Mutating a nanobody against a Pseudoduganella DUF6881 protein

The target was a DUF6881 domain-containing protein from Pseudoduganella, possibly just one domain of it. Its site combined strand residues such as W8, I19 and E34, a loop running through E54 to P61, and the helical Q65 and I66. All structures and binding effects here are model predictions, and experiments might show something different.

Target sequence: MIYVDVLWLHTDDALPVRIVSELDAQRYEVRKLEFFRTRGVGFAESDFAFGSTELDPAPVPELPQINADTRRHGAEISAQEFEALWRQYASA

Starting nanobody: EVQLVESGGGLVQAGGSLRLSCVASGITLGRYSAAWYRQPPGNERDWVATISLIYTDYADSVKGRFTVSRDNAKNTLYLQMNSLEPEDTATYYCWDYRNKIWGQGTLVTVSS

The two are predicted to dock like this:
């Protein structure tokens, strides 16, 4: 599993400002958290979606491509860091 | 009903520009990945460009000449095609990854 944390600089309150993703080996989304400026946190997994957040069936680009746009700051994170965020925000 | 309708194709001279549109109804494009594909005469459909919530990606053959974008207010996907070459002649299709649907296509013909 690959874990990616992307900060996204923009002014649209309808779009997330941070996206934290669990990806499979082929870089397809398995679980995702979306953080909004003025709203709660959306989350999604295989057969479940909460809020407006859903898994995107297109693969996520590699970090160099994500970071090519200065409005995006992506980093790889650990499985432990992802699970902590998931436990905190994706409560059923 | 879910539909994708492409428009903006036509005949253009080499070196020219065209802007294609893909209007979606029954779905909202702004949250999910969509793509442009093209099918040259007598050939298979080739990937051209993808736009997701926060990323864009392009086939090597069109990088620097084509730009994919969208207008969420109009629920419309765009393909700006510059410096067109005869090899760009094809029917261009919009693709929605989530619903796995194609548009009907718009023909682009680039004359030398």
């Amino acid at each position: 599993m690959i874990y990616v944390d992307v900060l996204w600089l923009h002014t649209d309150d309808a779009l997330p400002v941070r996206i934290v993703s669990e990806l499979d080996a082929q870089r397809y989304e398995v679980r995702k958290l979306e953080f909004f400026r003025t709203r709660g946190v959306g989350f999604a997994e295989s057969d479940f979606a909460f809020g407006s957040t859903e898994l995107d069936p297109a693969p996520v680009p590699e970090l160099p491509q994500i970071n090519a746009d200065t409005r995006r700051h992506g980093a790889e994170i650990s499985a432990q860091e992802f699970e902590a965020l998931w436990r905190q925000y994706a409560s059923a | 009903e879910v539909q994708l309708v492409e428009s903006g194709g036509g005949l253009v001279q080499a070196g020219g520009s065209l802007r294609l549109s893909c209007v979606a109804s029954g779905i909202t494009l702004g949250r999910y990945s969509a793509a442009w594909y093209r099918q040259p005469p007598g050939n298979e459909r080739d990937w051209v460009a993808t736009i997701s919530l926060i990323y864009t990606d392009y086939a090597d053959s069109v990088k620097g000449r084509f730009t994919v974008s969208r207008d969420n207010a109009k629920n419309t996907l765009y393909l700006q095609m510059n410096s067109l070459e005869p090899e760009d002649t094809a029917t261009y299709y919009c693709w929605d990854y989530r619903n796995k649907i194609w548009g009907q296509g718009t023909l682009v013909t680039v004359s030398s």

Residues are numbered sequentially along each chain, without an antibody numbering scheme. Each mutant was made from, and compared with, the best design so far, called the incumbent.

D57S changed a CDR2 aspartate that only grazed the target's Q65. Predicted affinity rose, and the mutant became the incumbent. The serine brushed the target's P61 and Q65, while the binder's R31 lost a hydrogen bond to the backbone of target S52. Such light contacts explain little, though shedding a negative charge may have suited this acidic target.

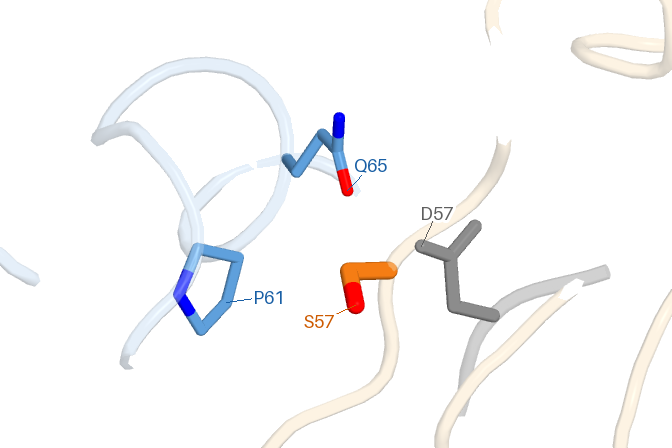
D57S near target P61 and Q65, with the old side chain gray, the new one orange and target residues blue. Only one of the repeated predictions is pictured each time, with dashes for its possible hydrogen bonds; the text follows the consensus of the predictions, so the two can differ.

L53Y replaced a CDR2 leucine that rested against the target's W8 and P16. The mutant outperformed the incumbent in silico and took its place. Tyrosine kept the P16 contact and hydrogen-bonded to target E34, although the binder's I54 stopped leaning on target R72. A ring tipped with a hydroxyl probably suited this mix of greasy and charged surface.

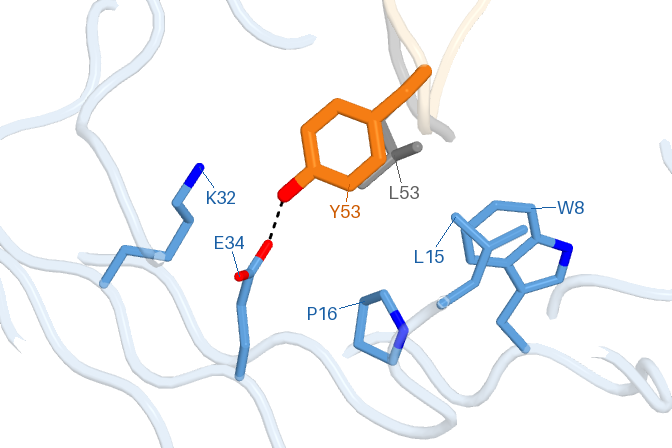
L53Y with target W8, P16, K32 and E34.

Y97R swapped out a CDR3 tyrosine that lay against the target's P57 and A58. This mutant was far less likely to bind, by the model, which could not place it reliably. Proline and alanine offer a nonpolar surface, probably better covered by a flat ring than by a flexible, charged chain.

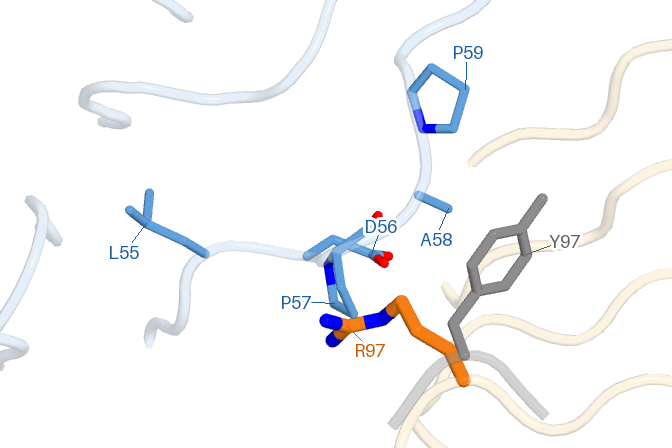
Y97R laid onto the earlier design's pose, with target P57, A58 and P59.

R31K and I54Y came together. In CDR1, R31 formed a salt bridge with target E54 at this stage; in CDR2, I54 touched target W8 and I19 and made a backbone hydrogen bond to R72. The pair was superior by the score, and both mutations were carried forward. K31 lay against target E54 and bonded to the backbone of target S52. The binder's Y54 kept isoleucine's contacts, reached P16 and E34, and hydrogen-bonded to K32 and E34. Its neighbor Y53 left P16 and E34 for the target's E54 and D56. The tyrosines appeared to divide the site between them, but this mutant could not separate the two mutations' contributions.

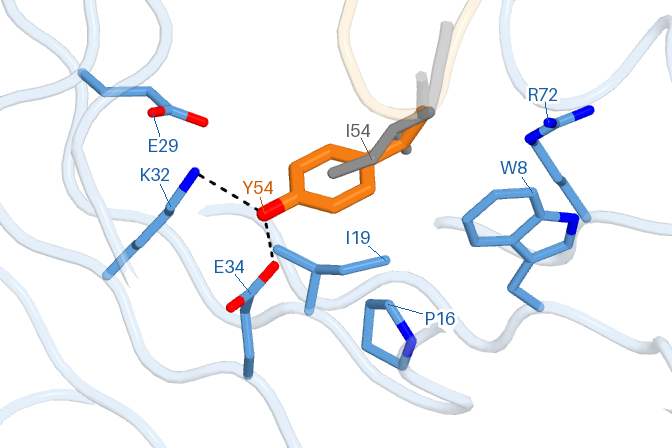
I54Y with target W8, P16, I19, K32, E34 and R72.

Y55F removed the hydroxyl from a CDR2 tyrosine nestled among the target's V6, V60, P61, I66 and R72. Predicted affinity was about unchanged, and the incumbent stayed. Phenylalanine touched the same residues, suggesting that the ring did the work in this largely hydrophobic patch.

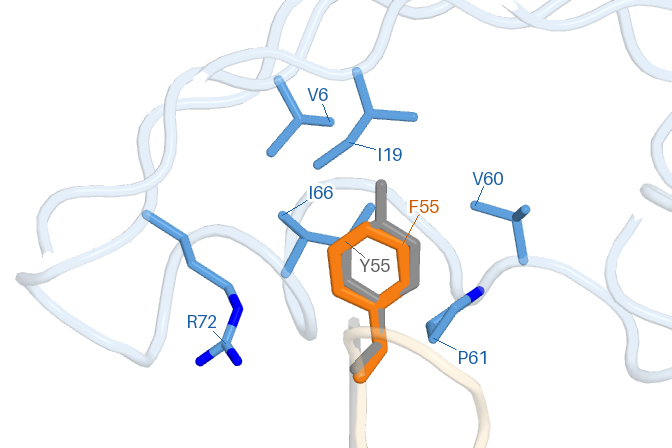
Y55F with target V6, V60, P61, I66 and R72.

R98K altered a CDR3 arginine that formed a salt bridge with target E54 and touched P57. The mutant was expected to be a much weaker binder. Lysine made no lasting contact, the nanobody settled differently, and its Y53 slid from the target's E54 and D56 toward W8 and P16. Positive charge alone seemed insufficient, perhaps because arginine's longer reach and broad tip were needed to hold the glutamate.

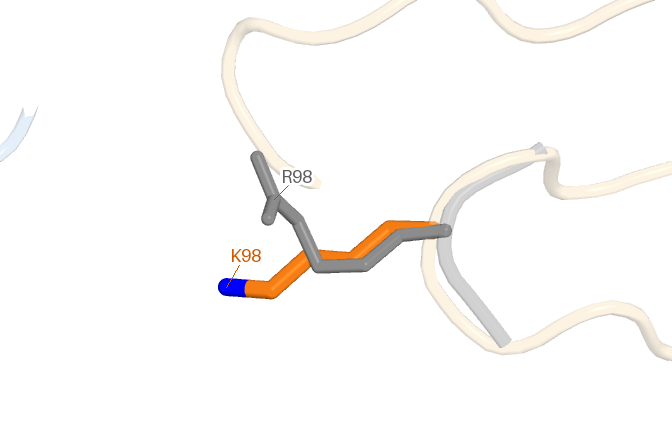
R98K, with the old binder laid onto the new pose and no target residue close enough to draw.

Y53H and Y54I changed neighboring tyrosines: the first engaged target E54, D56 and P57, and the second spanned W8, P16, I19, K32 and E34, with a backbone bond to R72. The mutant underperformed in silico. Histidine only hydrogen-bonded to E34, while isoleucine kept W8, I19 and the backbone bond. The binder's Y55, Y97 and R98 also lost contacts. Thinner coverage of the site was the likely cost, though neither mutation could be blamed alone.

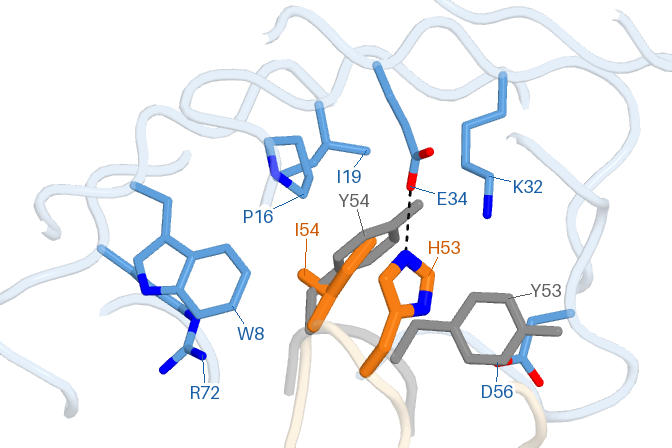
Y53H and Y54I with target W8, I19, K32, E34 and D56.

Y54W enlarged the binder ring that sat against target W8, P16 and I19 and bonded to K32 and E34. Predicted affinity fell sharply. No dependable complex emerged; tryptophan may have been too bulky, and it lacks the hydroxyl suited to those charged partners.

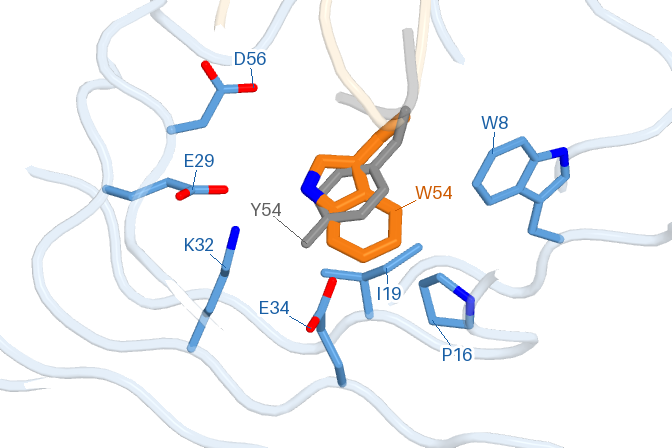
Y54W laid onto the earlier design's pose, with target W8, P16, I19, K32 and E34.

K31R and S57R changed a lysine that contacted target S52 and E54 and a serine that rested on target P61. By the score, the mutant was far inferior, and its placement was uncertain. Earlier incumbents had carried R31, so crowding by R57 near P61 was the likelier cause, although that mutation was not tested alone.

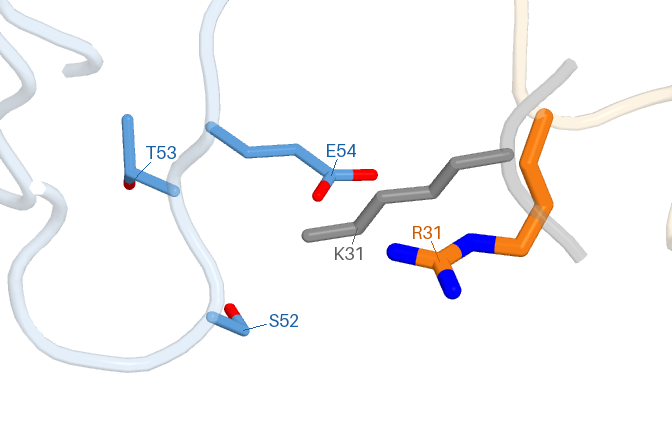
K31R laid onto the earlier design's pose, with target S52, T53 and E54.

T56V exchanged a CDR2 threonine, in faint contact with target P61 and Q65, for a nonpolar residue of similar shape. The model rated the mutant much less likely to bind. Valine still skimmed Q65, and the binder's Y54 no longer pressed against target E34. These small changes did not explain so large a drop; the threonine hydroxyl may have helped shape the binder's loop.

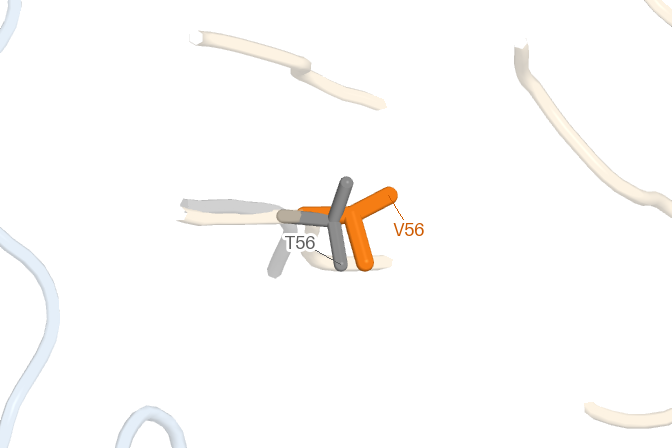
T56V, with no target residue close enough to draw.

Y54M put a flexible chain in place of the binder ring that linked target W8, P16 and I19 with K32 and E34. A much weaker binder was expected. Methionine retained W8, I19 and the backbone bond to R72, but lost P16, K32 and E34. The binder's Y53 also gave up contacts with target E54 and D56, while its Y32 and S33 gained some there. Hydrophobic contact alone apparently could not replace tyrosine's shape and hydrogen bonds.

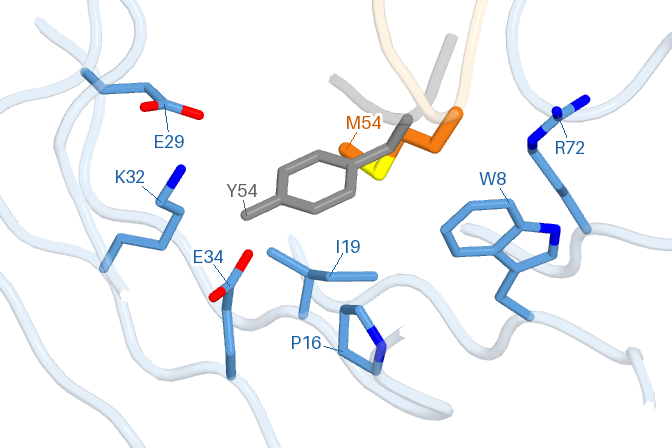
Y54M with target W8, P16, I19, K32, E34 and R72.

Y53N and Y54I replaced the binder tyrosines facing, respectively, the target's E54 to P57 stretch and its patch around W8 and E34. Predicted affinity fell. Asparagine merely brushed W8, and isoleucine held W8, I19 and R72 without bonding to K32 or E34. The smaller pair probably left too much uncovered, though the contacts did not explain why it lost less than Y54M.

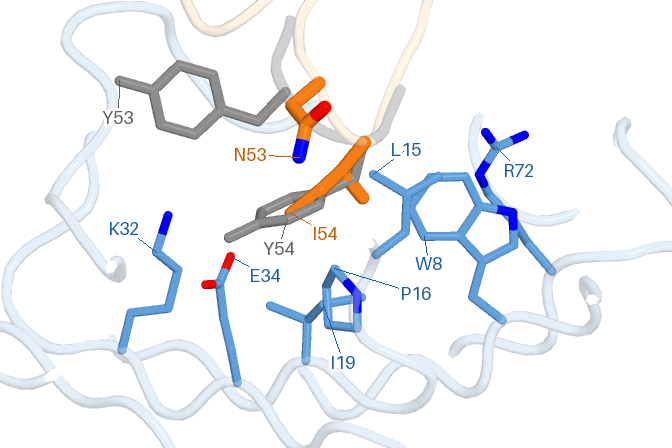
Y53N and Y54I with target W8, P16, I19, K32 and E34.

Y55V shrank the binder residue lying among target V6, V60, P61, I66 and R72. The mutant was inferior by the score. Valine reached only P61, and the nanobody repositioned, with its Y53 losing contacts at target E54 and D56 and its Y32 picking up E34. Since phenylalanine had been tolerated, the patch seemed to need bulk as well as hydrophobicity.

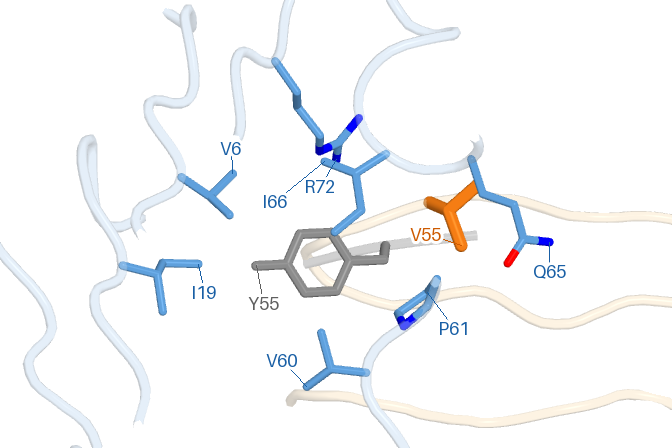
Y55V with target V6, V60, P61, I66 and R72.

Y55D substituted aspartate for that same ring, which covered target V6, V60, P61 and I66. In silico, it underperformed badly. The model found no convincing arrangement, plausibly because a short, charged side chain both left the patch unfilled and was costly to bury.

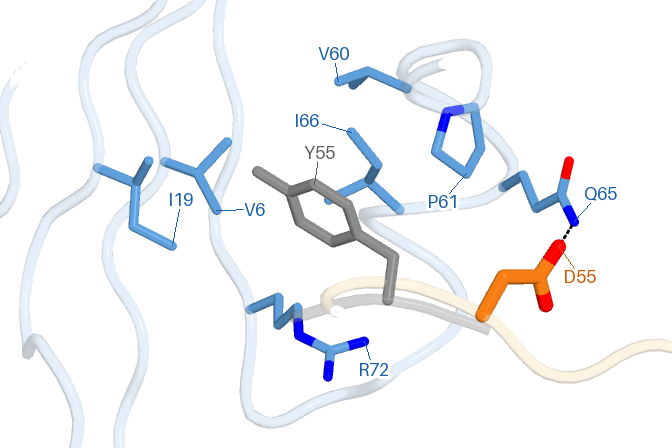
Y55D with target V6, V60, P61, I66 and R72.

Y53L restored the starting leucine where the binder's tyrosine now engaged target E54, D56 and P57. Binding became far less likely, by the model, with no trustworthy placement. Leucine had been workable beside the binder's I54, when it touched target W8 and P16. With Y54 occupying that surface, position 53 probably had to face the acidic loop, where leucine's side chain could not hydrogen-bond.

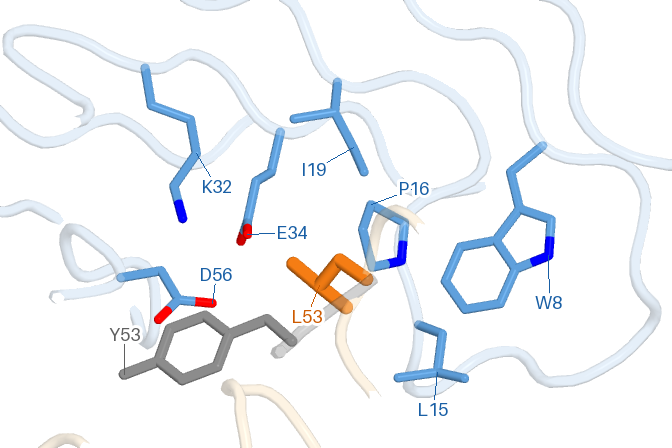
Y53L with target W8, P16, E34 and D56.

S52A and Y97I changed the binder's CDR2 serine, which grazed target D56 and A58, and the CDR3 tyrosine lying along P57, A58 and P59. Predicted affinity dropped steeply, and the binding geometry was unresolved. Losing the ring over the prolines would fit the Y97R result, but the serine mutation could also have contributed.

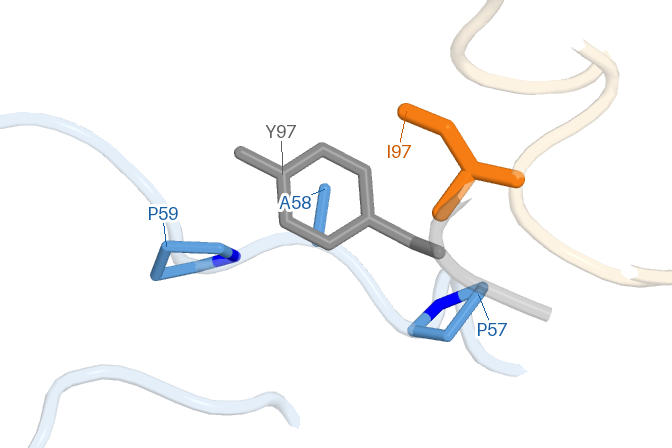
Y97I with target P57, A58 and P59.

S52R and Y53Q altered the binder's serine beside target D56 and A58 and its tyrosine against target E54, D56 and P57. The mutant was expected to be a far weaker binder, and it could not be docked with any certainty. Arginine may have crowded the loop, or glutamine may have been a poor stand-in for the ring; the pairing left this open.

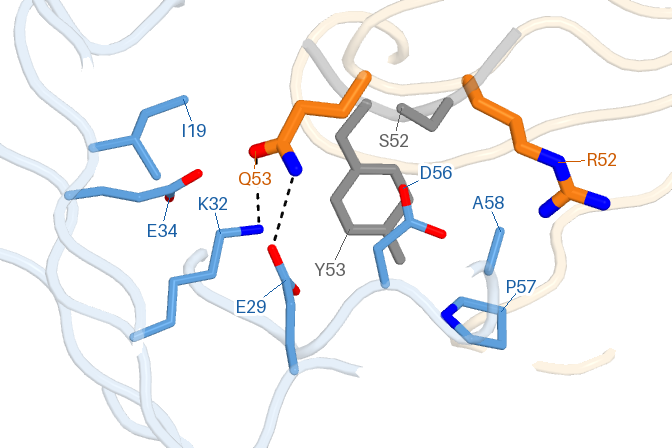
S52R and Y53Q with target K32, E34, D56, P57 and A58.

S57G removed the small binder side chain resting on target P61. This mutant underperformed the incumbent in silico. Glycine held no persistent contact and the nanobody moved, its Y53 losing contacts with target E54 and D56 as its Y32 engaged E34 and the E54 backbone. Added flexibility may have loosened CDR2.

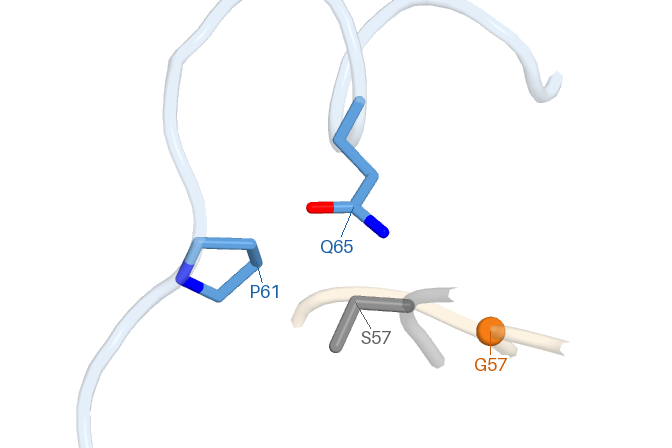
S57G with target P61 and Q65.

Y53S and Y97R replaced the binder tyrosines covering target E54, D56 and P57, and P57 through P59, respectively. The result was far inferior by the score, with no credible model of the complex. Y97R alone had done similar damage in an earlier incumbent, so the serine's effect could not be read.

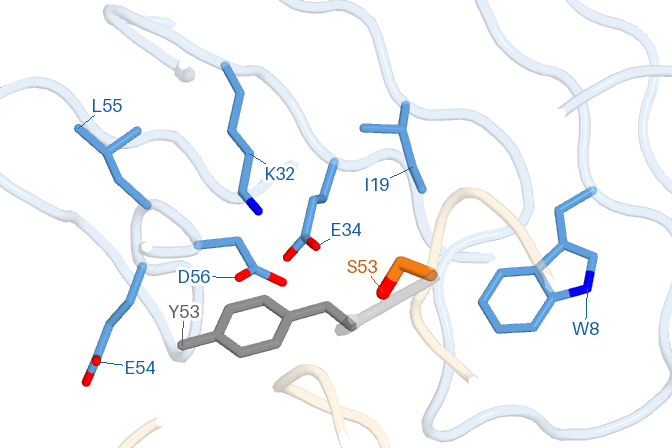
Y53S with target W8, E34, E54 and D56.

The best design overall carried R31K, L53Y, I54Y and D57S. It was expected to be a much stronger binder than the starting nanobody, although its predicted interface was only moderately confident.

Final nanobody: EVQLVESGGGLVQAGGSLRLSCVASGITLGKYSAAWYRQPPGNERDWVATISYYYTSYADSVKGRFTVSRDNAKNTLYLQMNSLEPEDTATYYCWDYRNKIWGQGTLVTVSS

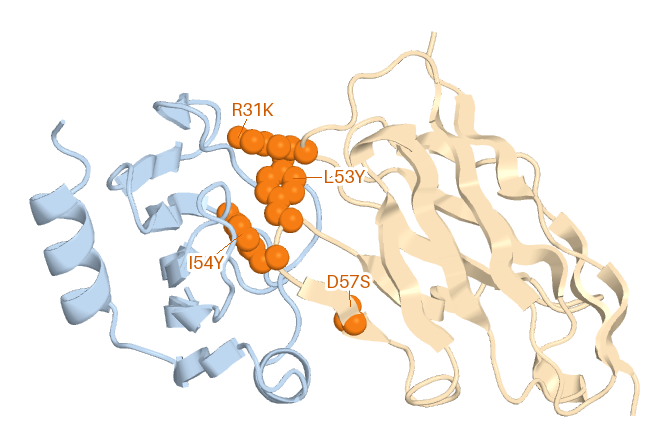
The final complex, with the target pale blue, the binder pale orange and side chains that differ from the start as orange spheres.

For this target, the predictions favor a run of aromatic residues in the binder's CDR2. Tyrosine suits position 53, against the target's E54, D56 and P57. It also suits position 54, where it can cover W8, P16 and I19 while hydrogen-bonding to K32 and E34. Position 55 needs a ring, tyrosine or phenylalanine, for the patch around target V6, V60, P61 and I66.

In CDR3, the predictions favor tyrosine at 97 over the target's P57 to P59, and arginine at 98 for the salt bridge to target E54. Around this core they favor the binder's T56 and S57, while K31 fits but was never tested alone. They argue against tryptophan or methionine at binder position 54, small or charged residues at 55, and leucine at 53 beside Y54. They also discourage arginine at 97, aspartate or glycine at 57, and the seemingly mild swaps R98K and T56V.